# Shaping a nanobody against a Pontibacter DUF3471 domain

The surface this nanobody covers is made mostly of β-strands, with short loops at their edges. Methionine, phenylalanine and leucine side chains lie there alongside a histidine, an arginine and a lysine. It belongs to a DUF3471 domain-containing protein from Pontibacter aydingkolensis. Every structure and binding effect described here is a computational prediction, not a measurement.

Target sequence: MRTNATQLARYAGEYQVAPKMSFIVKVNGSQLFVEAPGQDKFEVFPEAEDKLFVKVAPAQVTFEKDENGQIAKMNLHHGGRAMPAKKIN

Starting nanobody: QVQLVETGGGLVQPGGSLKLSCAASGSSIDDYIMGWYRQAPGKQRELVATMFVDLPLYSEDSVKGRFTISRDNAKNTVYLQMNSLKPEDTAVYYCNAIDALNPDLQYWGQGTQVTVSS

In silico complex, binder last:
Amino acid sequence: MRTNATQLARYAGEYQVAPKMSFIVKVNGSQLFVEAPGQDKFEVFPEAEDKLFVKVAPAQVTFEKDENGQIAKMNLHHGGRAMPAKKIN
Amino acid sequence: QVQLVETGGGLVQPGGSLKLSCAASGSSIDDYIMGWYRQAPGKQRELVATMFVDLPLYSEDSVKGRFTISRDNAKNTVYLQMNSLKPEDTAVYYCNAIDALNPDLQYWGQGTQVTVSS
């Protein structure tokens, strides 16, 4: 499964879990990073369409599209739990 | 569906330390974004720190490097380690749980008083 830089750029943005609690997704070349609020960023790697994994922890990130095919939401999967975050930018 | 009880507050001198505990019952803390808020007299309640499972999510700028949120899953308990305490940290500290899948559902403890004074 390959994801080029243009496809990775679609994921970039701010995904809000709750007030003042957002993940920031950024593209740097062919790399995608997720920044937790006030914490270090972590790199995510493509696993499948709209699904990425973290190499340094047992965590995955999935992205969901709206009715127009635009990325609307991110889910952080960790510890057998999922935390949705709505794209706000 | 989760009940939260804070303990560990008290009177401490500037520069001192306290460790707050939030014992949860009724549901696993893993299902919630767990957090600490504080409210000084006459002020709005403010967010201090949060975590999801074992992942810290938020830490307020004025407490970074001084306060650490952590947990003990075996005890279903979340902690706030407070170091280098200052008079402006004086407040009632509240434990909070936000349902990770339905964030309109929030639960609060009754709070524990922290007073930092000479």

Residues are numbered sequentially along each chain, not by an antibody scheme. The starting design is the first lead. Its CDR2 residues Phe52 and Leu57 and CDR1 residue Ile33 meet around target Met83, while binder Asp31 forms a salt bridge with target Arg81. Mutations always refer to the binder.

## Trial 1: Ile33→Thr + Leu57→Glu

The predicted effect of Ile33→Thr + Leu57→Glu is strongly negative, and the variant has no reliable placement. In the lead, Ile33 covers target Val17, Met21 and Met83, and Leu57 rests on target Phe23 and Met83. Polar or charged replacements probably suit this greasy patch poorly.

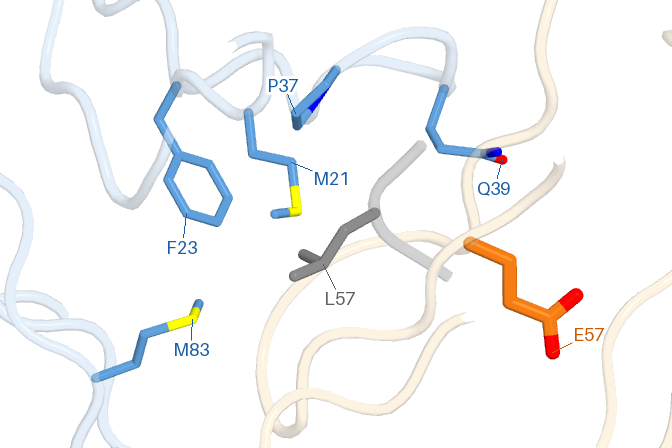
Leu57→Glu, overlaid on the lead's pose near target Met21, Phe23 and Met83, with the old side chain gray, the new one orange and target residues blue. Dashes in these pictures mark polar contacts in a single prediction; the text counts only contacts that most of the models share.

## Trial 2: Asp54→Tyr + Leu55→Arg

With Asp54→Tyr + Leu55→Arg in CDR2, the modelled interface deteriorates sharply and the pose becomes uncertain. Asp54 had hydrogen-bonded to target His78, and Leu55 had grazed target Leu76. Losing that bond or placing a charge beside a leucine could each be costly.

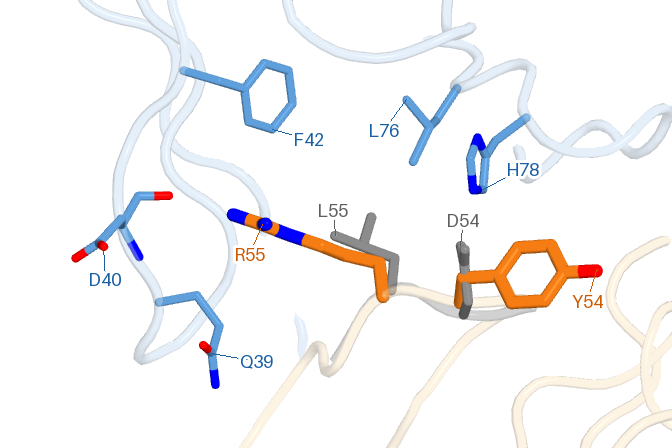
Asp54→Tyr + Leu55→Arg, overlaid on the lead's pose near target Phe42, Leu76 and His78.

## Trial 3: Asp54→Gln + Pro56→His

Asp54→Gln + Pro56→His underperforms badly in silico, yielding no trustworthy complex. The aspartate that bonds to target His78 is again replaced. Pro56 only brushes target Gln39, but its rigid ring may help shape CDR2.

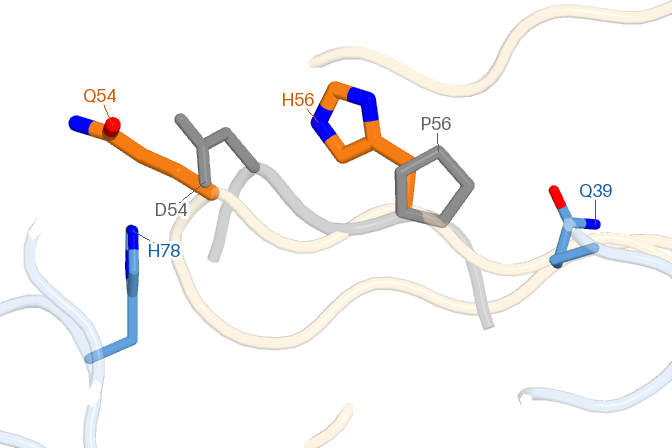
Asp54→Gln + Pro56→His beside target Gln39 and His78.

## Trial 4: Phe52→Leu + Leu55→Phe

Phe52→Leu + Leu55→Phe is far inferior by the score, and its binding mode is unresolved. In the lead, the CDR2 ring of Phe52 lies across target Arg81, Ala82 and Met83. Leucine may cover that strand less well, though the added bulk at 55, near target Leu76, could also contribute.

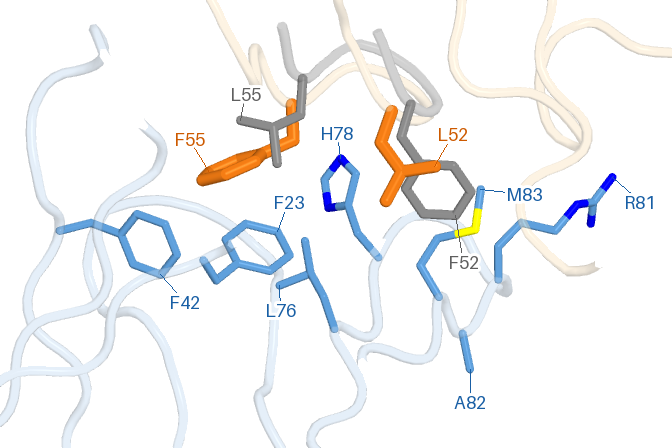
Phe52→Leu + Leu55→Phe among target Leu76, His78, Arg81 and Met83.

## Trial 5: Phe52→Trp + Tyr58→Phe

The modelled interface improves with Phe52→Trp + Tyr58→Phe. Trp52 keeps the old contacts and reaches target Leu76 and His78, suggesting that its broader ring bridges neighbouring strands. Where Tyr58 made only glancing contact, Phe58 settles against target Met21, Ser22, Phe23, Ala36 and Pro37. Either may help, and both enter the current lead.

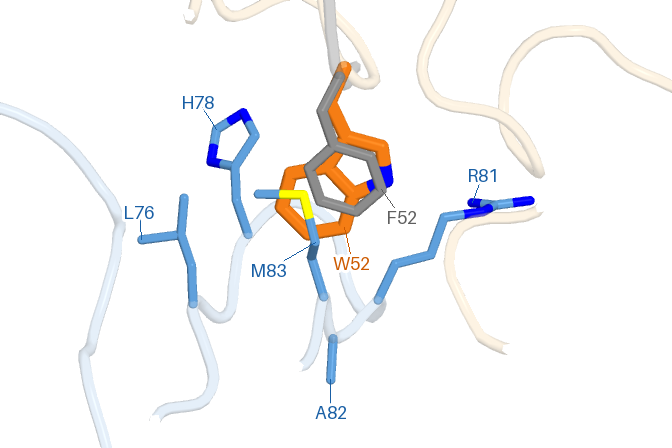
Phe52→Trp against target Leu76, His78, Arg81, Ala82 and Met83.

## Trial 6: Leu55→Trp + Leu57→Val

Leu55→Trp + Leu57→Val underperforms the current lead in silico. Trp55 extends from target His78 to Ala59 and Leu76, while the shorter Val57 touches target Phe23 instead of Met83. Uncovering the methionine may cost more than the larger ring gains.

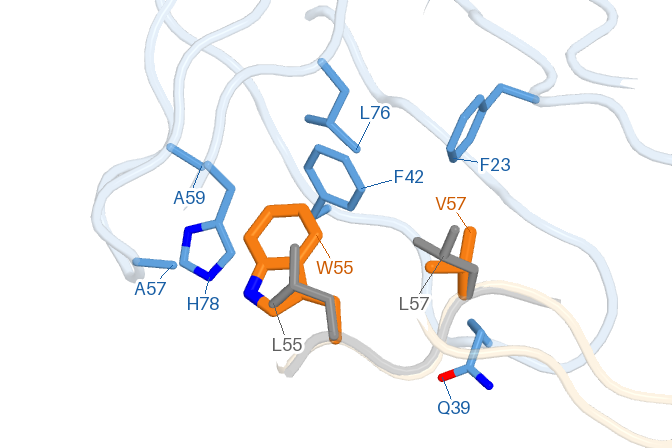
Leu55→Trp + Leu57→Val near target Phe23, Ala59, Leu76 and His78.

## Trial 7: Thr50→Arg + Ser59→Tyr

For the CDR2 pair Thr50→Arg + Ser59→Tyr, the predicted effect is negative. Arg50 lies against target Met21, which Thr50 only skimmed. However, Ser59's hydrogen bonds to the backbone of target Pro37 and Gly38 vanish, and Tyr59 finds no stable partner. A small residue may let this segment approach the target loop.

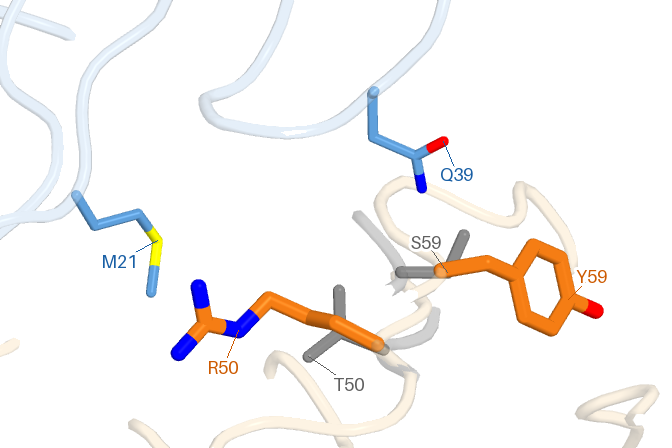
Thr50→Arg + Ser59→Tyr near target Met21 and Gln39, with the earlier binder overlaid on the new pose.

## Trial 8: Leu55→Trp + Leu57→Tyr

The modelled interface deteriorates severely under Leu55→Trp + Leu57→Tyr, leaving no dependable pose. The leucines had contacted target His78 and Met83, respectively. Trp55 still allowed a pose alongside Val57, so Tyr57 appears harder to accommodate, at least in this pairing.

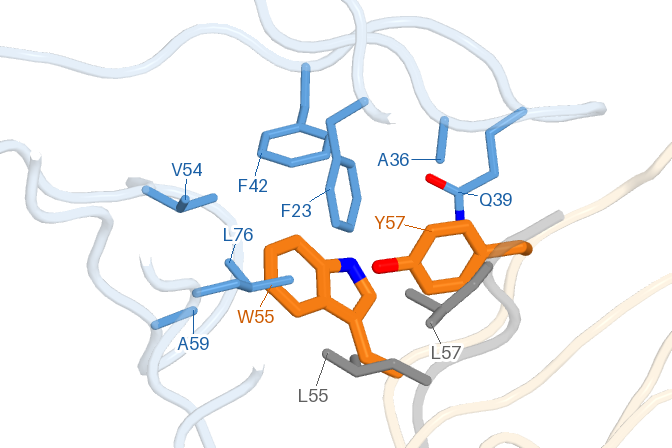
Leu55→Trp + Leu57→Tyr near target Phe23, Phe42 and Leu76.

## Trial 9: Thr50→Asp + Ser59→Ile

Thr50→Asp + Ser59→Ile is inferior by the score. Asp50 meets target Met21, and binder Asp30 gains a salt bridge to target Arg81, but Ile59 merely grazes target Gln39. As in trial 7, the serine's hydrogen bonds disappear and a charge sits beside methionine, so either could be responsible.

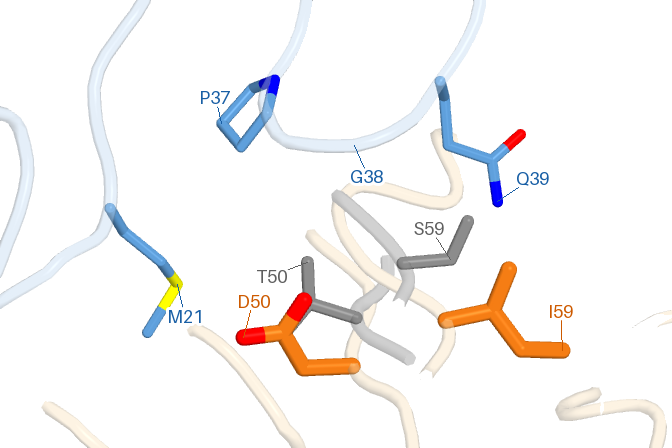
Thr50→Asp + Ser59→Ile near target Met21, Pro37, Gly38 and Gln39.

## Trial 10: Ser28→Asn + Ile98→Arg

Ser28→Asn + Ile98→Arg outperforms the current lead in silico and replaces it. In CDR1, Asn28 lightly touches target Arg81, where serine had no lasting contact. In CDR3, Arg98 leans on target Ala18 just as isoleucine did. Binder Thr50 and Lys64 also close onto target Met21 and Gly38, respectively, but these modest shifts offer no clear explanation.

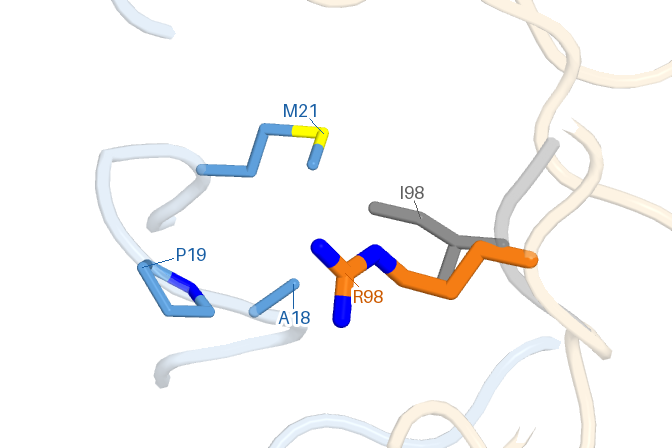
Ile98→Arg beside target Ala18, Pro19 and Met21.

## Trial 11: Trp52→Met + Leu55→Phe

Trp52→Met + Leu55→Phe has a negative predicted effect. Met52 retains target Leu76, His78 and Met83 but lets go of Arg81 and Ala82. Phe55 adds target Phe42 and Leu76 to its His78 contact, which apparently cannot make up for losing tryptophan's broad, flat face.

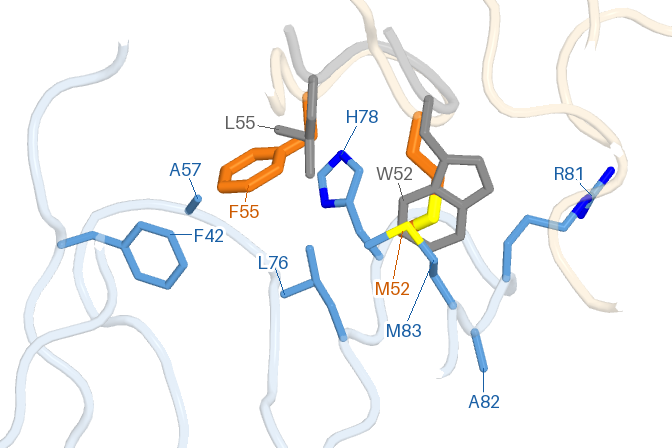
Trp52→Met + Leu55→Phe among target Phe42, Leu76, His78, Arg81 and Met83.

## Trial 12: Trp52→Val + Phe58→Tyr

Trp52→Val + Phe58→Tyr underperforms by a wide margin in silico, with no credible placement. Valine is probably too short to span target Leu76 to Met83 as tryptophan does. In the current lead, Phe58 only skims target Lys20, Met21, Pro37 and Gln39, making its replacement the less likely cause.

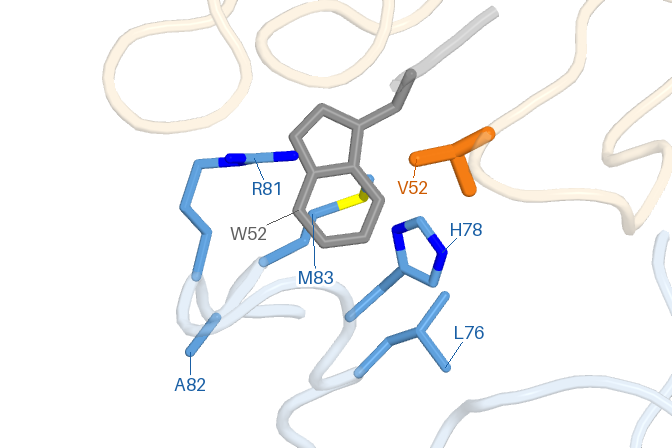
Trp52→Val facing target Leu76, His78, Arg81, Ala82 and Met83.

## Trial 13: Pro56→Asn + Arg98→Ile

The modelled interface deteriorates with Pro56→Asn + Arg98→Ile. Position 56 still brushes target Gln39 and position 98 still meets target Ala18, so the contacts do not explain it. The result fits a preference for Arg98, but also one for proline's rigidity.

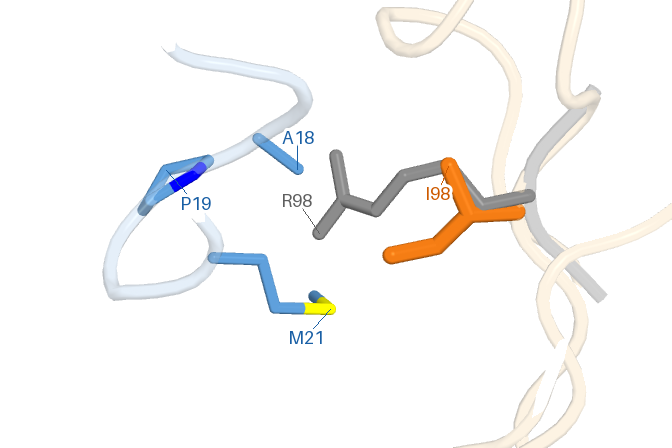
Arg98→Ile beside target Ala18, Pro19 and Met21.

## Trial 14: Pro56→Thr + Phe58→Tyr

The predicted effect of Pro56→Thr + Phe58→Tyr is roughly neutral, and the current lead stays. Thr56 forms a backbone hydrogen bond to target Gln39, Tyr58 rests against target Lys20, and binder Lys64 leaves target Gly38. Unless opposing effects cancel, both substitutions are tolerated, which points toward position 52 in trials 5 and 12.

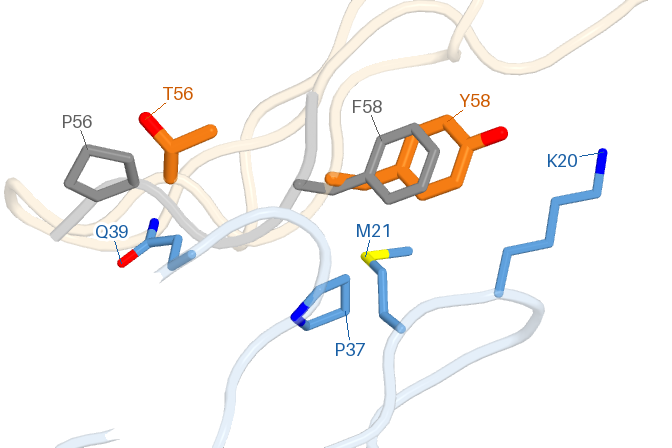
Pro56→Thr + Phe58→Tyr near target Lys20, Met21, Pro37 and Gln39.

## Trial 15: Trp52→Asp + Val53→Ile

By the score, Trp52→Asp + Val53→Ile is greatly inferior. Asp52 forms a salt bridge with target Arg81 and keeps Met83, but abandons Leu76, His78 and Ala82. Ile53 shifts from target His78 to Gly79 and Arg81, and binder Asp31 loses its own bridge to that arginine. One ion pair seems simply to replace another, while aromatic coverage is lost.

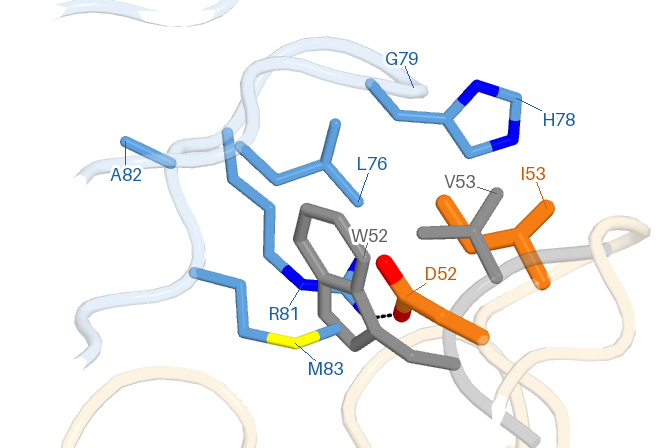
Trp52→Asp + Val53→Ile near target His78, Gly79, Arg81 and Met83.

## Trial 16: Ile29→Val + Leu55→Tyr

Ile29→Val + Leu55→Tyr has a positive predicted effect and becomes the current lead. CDR1 position 29 makes no persistent target contact either way. Tyr55 adds target Leu76 to leucine's His78 contact and hydrogen-bonds to the histidine, while binder Asp54 gives up that role. Binder Leu47, Pro56 and Leu57 also gain contacts. A ring that both packs and bonds is the likelier contributor, though it is not tested alone.

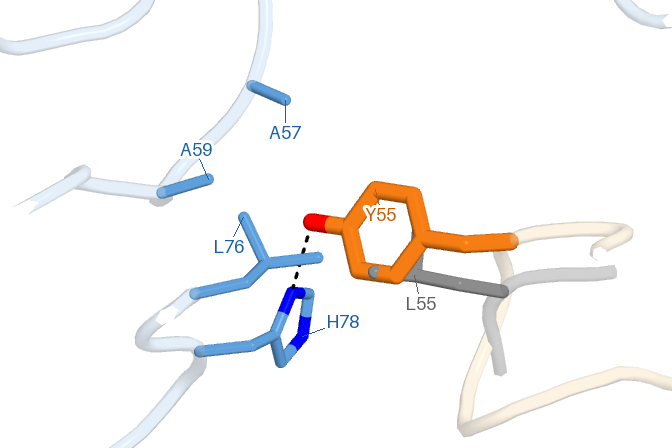
Leu55→Tyr beside target Ala57, Ala59, Leu76 and His78.

## Trial 17: Pro56→His + Phe58→Glu

With Pro56→His + Phe58→Glu, the modelled interface deteriorates drastically and no convincing pose emerges. Pro56 had rested on target Gln39 and Phe58 on target Lys20. Glutamate could pair with lysine in principle, but lacks the ring's nonpolar surface. His56, also present in trial 3, is equally suspect.

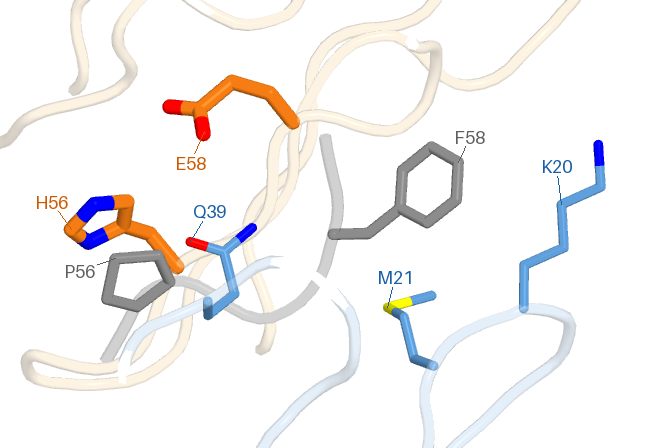
Pro56→His + Phe58→Glu, overlaid on the lead's pose near target Lys20, Met21 and Gln39.

## What this target wants

The best design overall comes from trial 16 and carries Ser28→Asn + Ile29→Val + Phe52→Trp + Leu55→Tyr + Tyr58→Phe + Ile98→Arg. It is far superior to the start by the score, and its interface is predicted with confidence.

Final nanobody: QVQLVETGGGLVQPGGSLKLSCAASGSNVDDYIMGWYRQAPGKQRELVATMWVDYPLFSEDSVKGRFTISRDNAKNTVYLQMNSLKPEDTAVYYCNARDALNPDLQYWGQGTQVTVSS

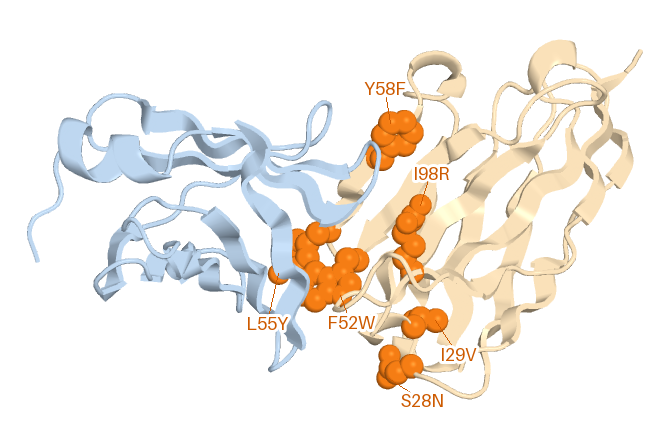
The final complex, with the target pale blue, the binder pale orange and side chains that differ from the start as orange spheres.

The predictions favor an interface carried by CDR2. Binder position 52 wants a broad aromatic, with tryptophan spanning target Leu76, His78 and Arg81 through Met83. Position 55 suits tyrosine, which covers target Leu76 and hydrogen-bonds to His78. Position 57 suits leucine against target Met21, Phe23 and Met83, supported by binder Ile33. Around this core, the best model has Asp31 paired with target Arg81, an aromatic at 58 against target Lys20, and Arg98 by target Ala18.

The predictions argue against shrinking position 52, putting charges against the hydrophobic patch, enlarging Ser59 or placing histidine at 56. Because every trial pairs mutations, these preferences are inferences. Extra contacts alone are an unreliable guide: several variants gain them and still have weaker predicted binding.